Side-chain changes in a minibinder for an Activator of Hsp90 ATPase homologue domain

The starting design was a 69-residue minibinder that laid one helix against its target, the Activator of Hsp90 ATPase homologue 1/2-like C-terminal domain-containing protein from Pseudonocardiaceae. All structures and binding changes here were computed, not measured.

Target sequence: MRGEAGLTEDGRFALRFERRFAHPREKVWRALTERDQLRAWFVQILDYDRSRLEFTEGASLAFVPTAGAAGVGTVVRADRPRLLEYTWDGETLRFELLADGEDACTLVFTNIVDDEATGSAVAPGWEAGLELLAAFLDGAR

Starting binder sequence: KETDKYYVETYLEESDDGKYILVTQPMYDKKTGELVAEAVARIPVEIYGENVLLFVIVFIIRDLLRAAR

Co-folded model of the target and the binder:
């Protein structure tokens, strides 16, 4: 499933994905913010023991890969369990969780990247990442 | 994977110790054929799969595209 796309006000490129989960927002929030849960499904090139992944509004983030140079970011918003937004170098990741009753939610994920070429190149990977998230949630209690 | 000015190839091979799938992505200038940038990542064999590979590529290819600018 390909995400929706468009230019931002500052000329960058936004990819937008929607995915319904048969899981409450709080469960999805933990999967997005807890180091030990992220380790299980999120990008596998990170060293989760060395990375700084504390999702408190205004906090600094360090994305330390298993090999190579670290990335940096800032938590722009952390409004649990509704909205998480942070930067990773020059890109933005925004996760909005919309309740759908007590046992489900819809994730609206926005990735803001430098340009359309980058967005087109990374879109299939985000679709795969959201499938990994879904599989993780289905196996977690 | 291609852009207007570049093309990227993907190579997979098992590491010497058998613990990893090595992902190598060289990026070439379409016009000259010259290597512009290259990225390498490692995926543990026990978690390897198509979705894991595609997800890793998000982060490799964005770094390649930034390096090419």
């Amino acid at each position: 499933m390909r995400g929706e796309a468009g230019l931002t006000e500052d000329g960058r490129f936004a990819l937008r994905f929607e995915r319904r989960f048969a899981h409450p927002r709080e469960k999805v929030w933990r999967a997005l913010t807890e180091r030990d849960q992220l380790r299980a499904w999120f990008v596998q090139i990170l060293d989760y023991d060395r990375s700084r992944l504390e999702f408190t509004e205004g906090a600094s983030l360090a994305f330390v890969p298993t090999a190579g140079a670290a990335g940096v970011g800032t938590v722009v918003r952390a409004d649990r369990p509704r909205l998480l937004e942070y930067t990773w170098d020059g890109e933005t990741l925004r996760f909005e969780l919309l309740a759908d009753g007590e046992d489900a939610c819809t994730l609206v994920f926005t990735n803001i990247v430098d340009d359309e070429a980058t967005g087109s190149a990374v879109a299939p990977g985000w679709e795969a990442g959201l499938e990994l998230l879904a599989a993780f949630l289905d196996g977690a209690r | 994977k291609e852009t207007d000015k570049y093309y990227v190839e993907t190579y997979l091979e098992e590491s010497d110790d058998g613990k990893y799938i090595l992902v190598t992505q060289p990026m070439y200038d379409k016009k000259t054929g010259e290597l512009v940038a290259e990225a390498v990542a490692r995926i543990p064999v026990e978690i390897y799969g198509e979705n894991v590979l595609l997800f890793v590529i998000v982060f490799i290819i964005r770094d390649l595209l930034r390096a090419a600018r």

The binder's Phe55 and Phe59 rested on a hydrophobic surface that included target Val43 and Trp126. Farther along, its Arg62, Arg66 and Arg69 met an acidic patch formed by target Asp89, Glu91, Asp114 and Asp115. Each mutant was made from the template, meaning the best binder up to that point.

The first mutant changed leucine 54 to serine, arginine 66 to methionine and arginine 69 to glutamine. The leucine had touched target Ala128, while the arginines had formed salt bridges with Glu91, Asp114 and Asp115. Computed binding went down. No reliable pose emerged, but lost charge pairing was a plausible cause.

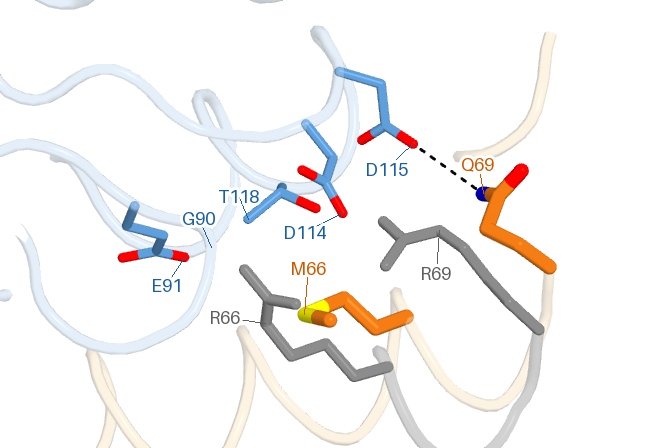
Arginine 66 to methionine and arginine 69 to glutamine near target Glu91, Asp114 and Asp115, with old side chains gray, new ones orange and target residues blue. The close-ups each come from a single predicted structure, whose polar contacts are dashed; only those that persist from model to model count as bonds in the text.

Next came asparagine 51 to methionine, arginine 62 to valine and arginine 66 to leucine. The asparagine had lain against target Ala128 and Leu132, and both arginines had paired with the acidic patch. The predicted effect was negative. The pose was uncertain, though hydrocarbon side chains could not have replaced those salt bridges.

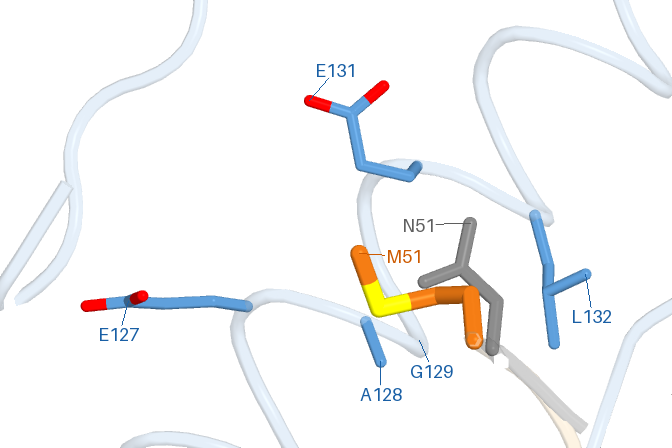
Asparagine 51 to methionine, overlaid on the template's pose near target Ala128 and Leu132.

Changing valine 58 to alanine and phenylalanine 59 to methionine altered the middle of the helix. The valine had touched target Val122 and Gly125, and the ring Val43, Ile45, Trp88 and Trp126. This mutant ranked far higher and became the template. Ala58 kept the Val122 contact, Met59 met Val43, Val122 and Trp126, and binder Arg62 gained a hydrogen bond to the Trp88 backbone. Less bulk may have let the helix settle better, although this pair alone could not show which mutation mattered.

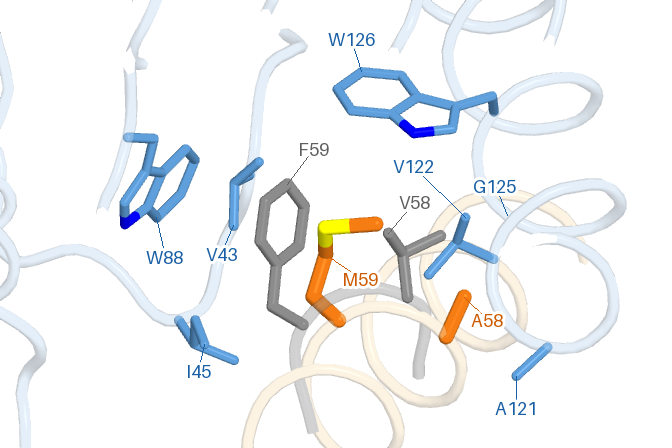
Valine 58 to alanine and phenylalanine 59 to methionine near target Val43, Val122 and Trp126.

Leucine 54 to phenylalanine, phenylalanine 55 to leucine and methionine 59 to phenylalanine followed. Leu54 had touched target Ala128, Phe55 a broad patch including Phe42, Gly129 and Leu132, and Met59 the surface around Val122. Computed binding fell sharply. Without a dependable pose, the cause remained unclear.

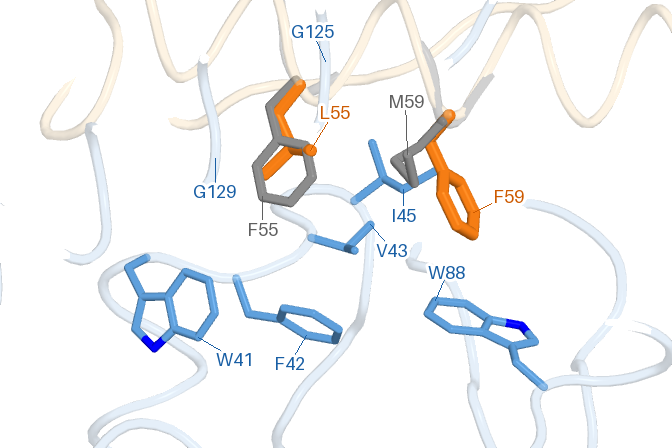
Phenylalanine 55 to leucine and methionine 59 to phenylalanine near target Phe42, Val43 and Trp88.

Another mutant combined asparagine 51 to aspartate, phenylalanine 55 to asparagine and arginine 66 to lysine, at sites facing target Ala128, the Phe42 patch and the acidic patch, respectively. It ranked about level with the template and was not kept. Asp51 held the same contacts, Lys66 preserved the salt bridges, and Asn55 hydrogen-bonded to the backbone of target Gln44 and Gly125. Those bonds may have compensated for the missing ring.

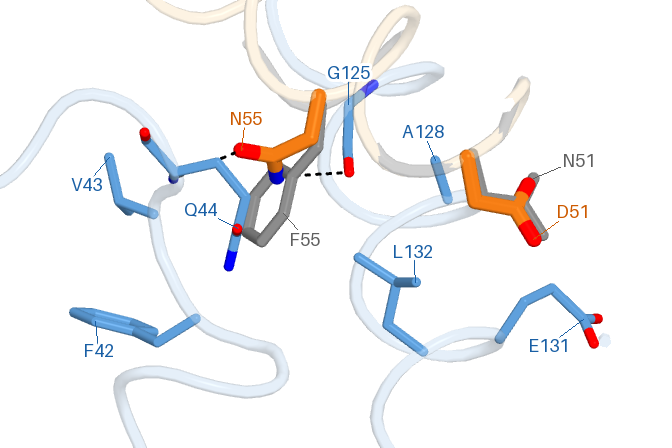
Phenylalanine 55 to asparagine and asparagine 51 to aspartate near target Gln44, Gly125 and Ala128.

Asparagine 51 to tyrosine, valine 56 to tyrosine and methionine 59 to valine were tried together. Asn51 had touched target Ala128 and Leu132, Val56 had grazed Gln44 and Ile45, and Met59 had reached Trp126. The calculation strongly disfavored this mutant and could not place it reliably. Two added rings may have crowded the interface.

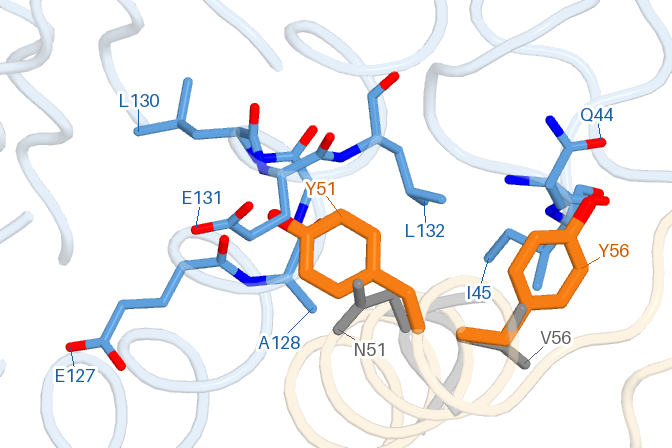
Asparagine 51 to tyrosine and valine 56 to tyrosine, overlaid on the template's pose near target Gln44 and Leu132.

Methionine 59 to phenylalanine was then made alone, replacing the side chain that touched target Val43, Val122 and Trp126. Computed binding was essentially unchanged, and the template stayed. The ring regained Ile45 and Trp88 but left Val122. Since this mutant differed from the start only by Ala58, the earlier gain could be traced to that smaller residue.

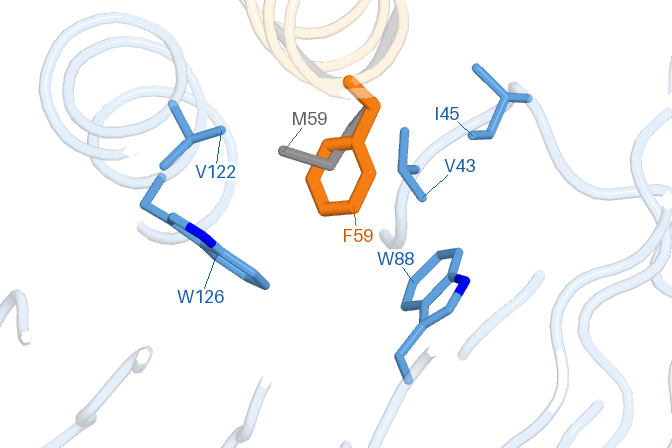
Methionine 59 to phenylalanine among target Val43, Ile45, Trp88 and Trp126.

The next mutant carried alanine 41 to phenylalanine, phenylalanine 55 to tyrosine and aspartate 63 to isoleucine. Binder Ala41, on a strand, and Asp63 had only brushed target Ile45, while Phe55 had covered the Phe42 patch. The predicted effect was strongly negative. No pose was trustworthy, so crowding or a buried tyrosine hydroxyl remained conjecture.

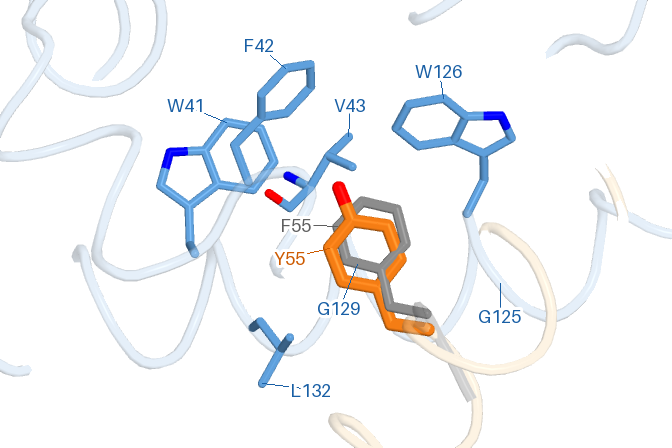
Phenylalanine 55 to tyrosine near target Phe42, Trp126 and Gly129.

Phenylalanine 55 to alanine, aspartate 63 to isoleucine and leucine 65 to phenylalanine changed residues beside target Phe42, Ile45 and Thr118, respectively. This combination ranked far lower, with no settled pose. Alanine offered neither a ring's packing nor asparagine's hydrogen bonds, though the other mutations may have contributed.

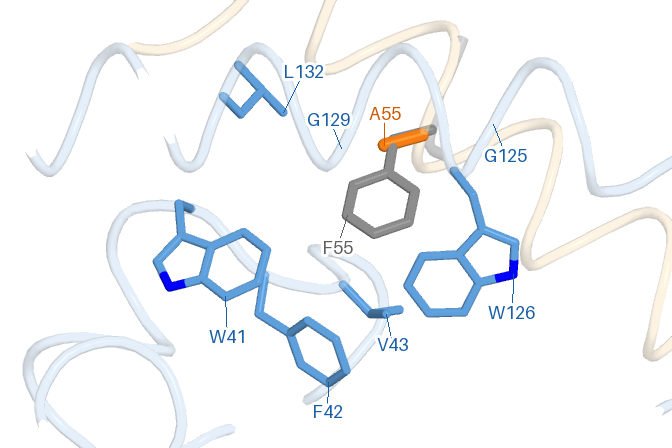
Phenylalanine 55 to alanine, overlaid on the template's pose near target Phe42 and Trp126.

Lysine 1 to glutamate was combined with leucine 54 to arginine and arginine 62 to methionine. Lys1 had touched target Ala121, Leu54 had touched Ala128, and Arg62 had bonded to Glu91 and the Trp88 backbone. Computed binding dropped steeply. Arg54 still reached Ala128, but Glu1 had no stable partner, and Met62 lay against Glu91 and Val122 without either polar bond. Losing those bonds probably contributed.

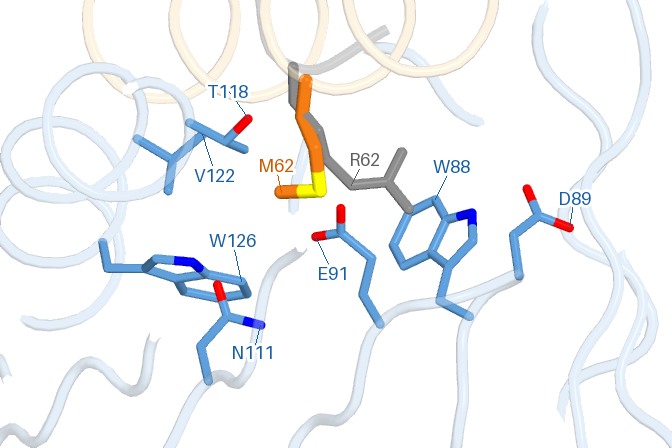
Arginine 62 to methionine near target Trp88, Glu91 and Val122.

Isoleucine 47 to proline, phenylalanine 55 to valine and arginine 69 to glutamine came next. The old residues had met target Gln44, the Phe42 patch, and Asp114 and Asp115, respectively. The set was predicted to diminish binding greatly. Its placement was uncertain, but reduced packing and a lost charge could both have mattered.

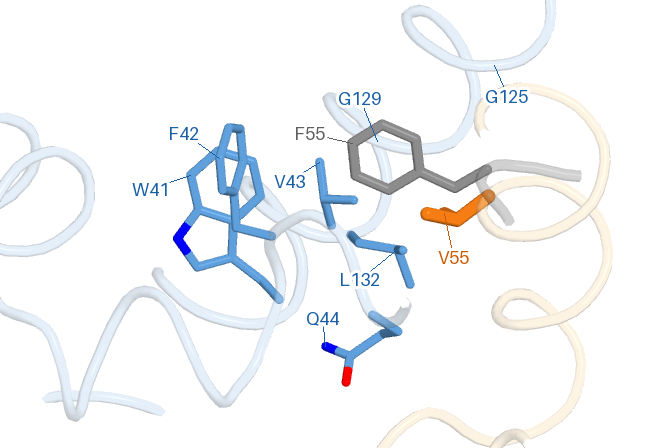
Phenylalanine 55 to valine, overlaid on the template's pose near target Phe42 and Val43.

Arginine 66 to lysine and arginine 69 to glutamate altered the binder's salt bridges to target Glu91, Asp114 and Asp115. The mutant ranked lower. Lys66 still paired with Glu91 and Asp114, whereas Glu69 put negative charge beside Asp114 and Asp115, making repulsion the likelier cause.

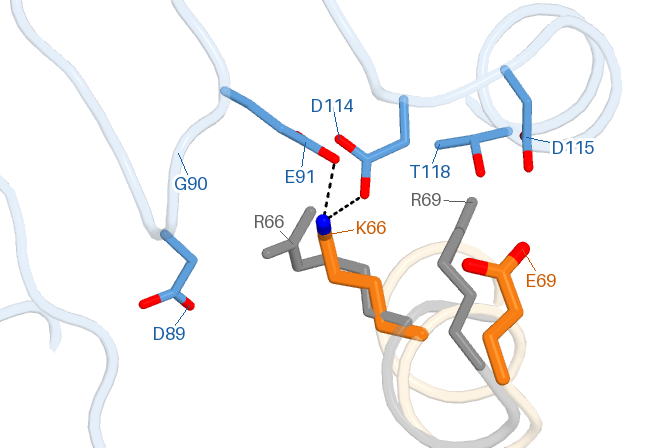
Arginine 66 to lysine and arginine 69 to glutamate near target Glu91, Asp114 and Asp115.

Lysine 1 to phenylalanine, phenylalanine 55 to asparagine and methionine 59 to phenylalanine replaced residues on target Ala121, the Phe42 patch and the surface around Val122. The predicted effect was positive, making this the template. Phe1 lay on target Ser120 and Ala121, Asn55 again made its backbone hydrogen bonds, and Phe59 spread across Val43, Ile45, Trp88, Val122, Gly125 and Trp126. The latter two mutations had appeared in neutral mutants, so the gain may have come from Phe1 or from the combination.

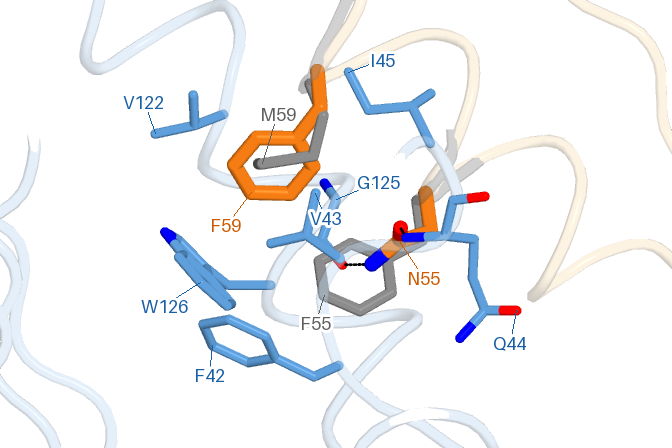
Phenylalanine 55 to asparagine and methionine 59 to phenylalanine near target Gln44, Gly125 and Trp126.

Phenylalanine 59 to valine then changed only the ring spanning that surface from target Val43 to Trp126. Computed binding went down. Val59 reached just Val43 and Ile45, and binder Asn55 lost its bond to target Gly125, suggesting that valine was too short to fill the site.

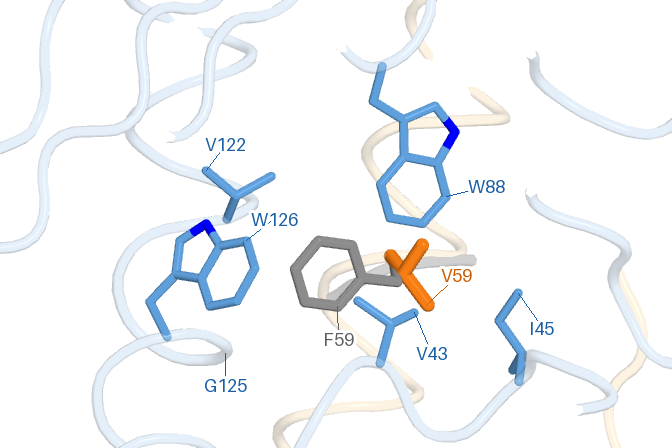
Phenylalanine 59 to valine near target Val43, Ile45 and Trp126.

Valine 52 to lysine, arginine 62 to glutamate and arginine 66 to methionine altered a contact with target Leu132 and salt bridges to Glu91, Asp89 and Asp114. The mutant was heavily disfavored by the calculation. No credible pose resulted, but reversing a charge beside the acidic patch was probably costly.

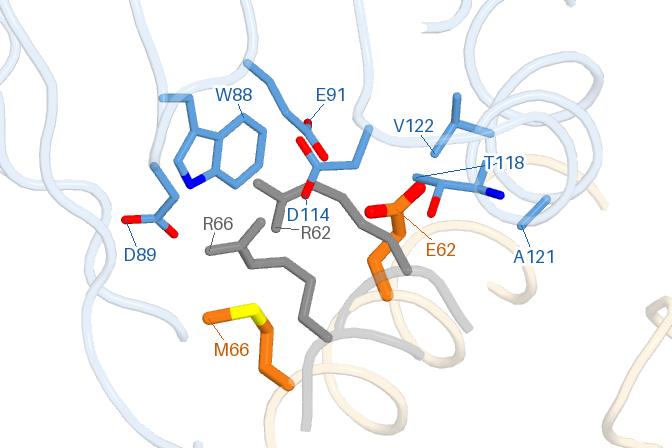
Arginine 62 to glutamate and arginine 66 to methionine, overlaid on the template's pose near target Asp89, Glu91 and Asp114.

Isoleucine 47 to glutamine, valine 52 to methionine and valine 56 to isoleucine were made together. Ile47 had grazed target Gln44, Val52 had touched Leu132, and Val56 had rested on Gln44 and Ile45. The predicted effect was negative. Gln47 made no lasting contact, Met52 shifted to Gln44, and Ile56 kept the same partners. The lost Leu132 contact or the extra bulk may have been responsible.

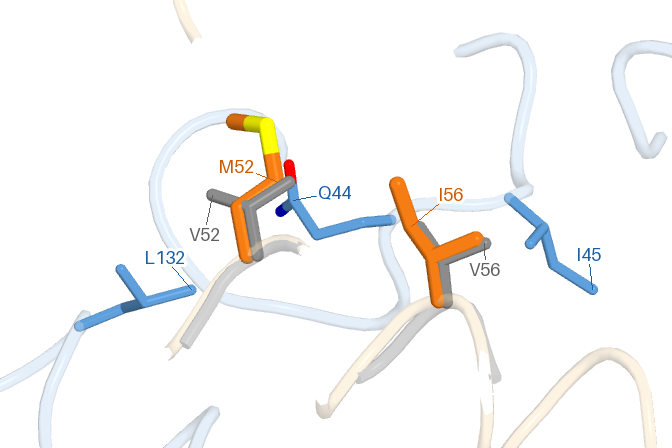
Valine 56 to isoleucine and valine 52 to methionine near target Gln44, Ile45 and Leu132.

Isoleucine 60 to asparagine changed a helix residue that only skimmed target Ile45. It was predicted to boost binding and was kept. Asn60 remained just as marginal to the interface, so the contacts did not explain the gain.

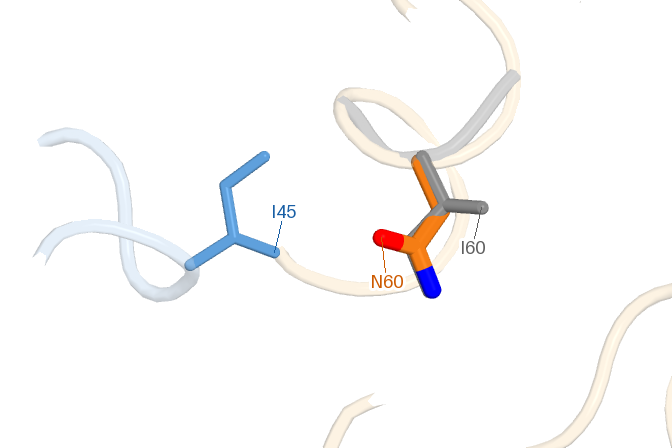
Isoleucine 60 to asparagine beside target Ile45.

This mutant was the best overall, ranking far above the start with a confidently predicted interface. It differed from the start by Phe1, Asn55, Ala58 and Asn60.

Final binder sequence: FETDKYYVETYLEESDDGKYILVTQPMYDKKTGELVAEAVARIPVEIYGENVLLNVIAFNIRDLLRAAR

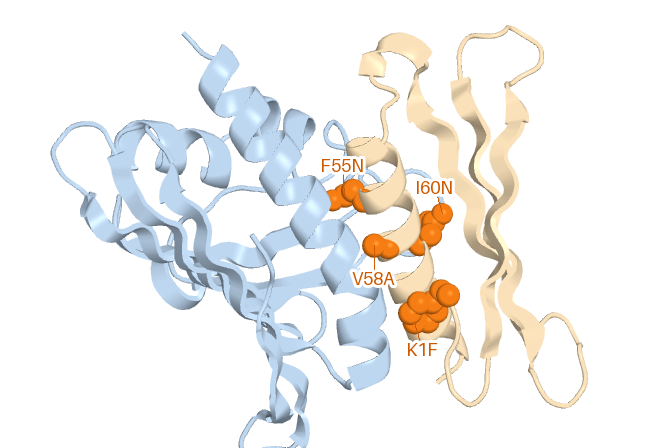
The final complex, with the target pale blue, the binder pale orange and side chains that differ from the start as orange spheres.

Against this target, the predictions favored a helix with a small residue at binder position 58 and a large hydrophobic one, phenylalanine or methionine, at 59, facing target Val43 and Trp126. Position 55 accepted phenylalanine for packing or asparagine for backbone hydrogen bonds. Positive side chains at 62, 66 and 69 suited the target's acidic patch. Asparagine was preferred to isoleucine at 60, while phenylalanine at 1 was tested only in combination. The calculation disfavored valine at 59, along with combinations that removed or reversed those positive charges, enlarged Val52 or Val56, or put leucine, valine, alanine or tyrosine at 55.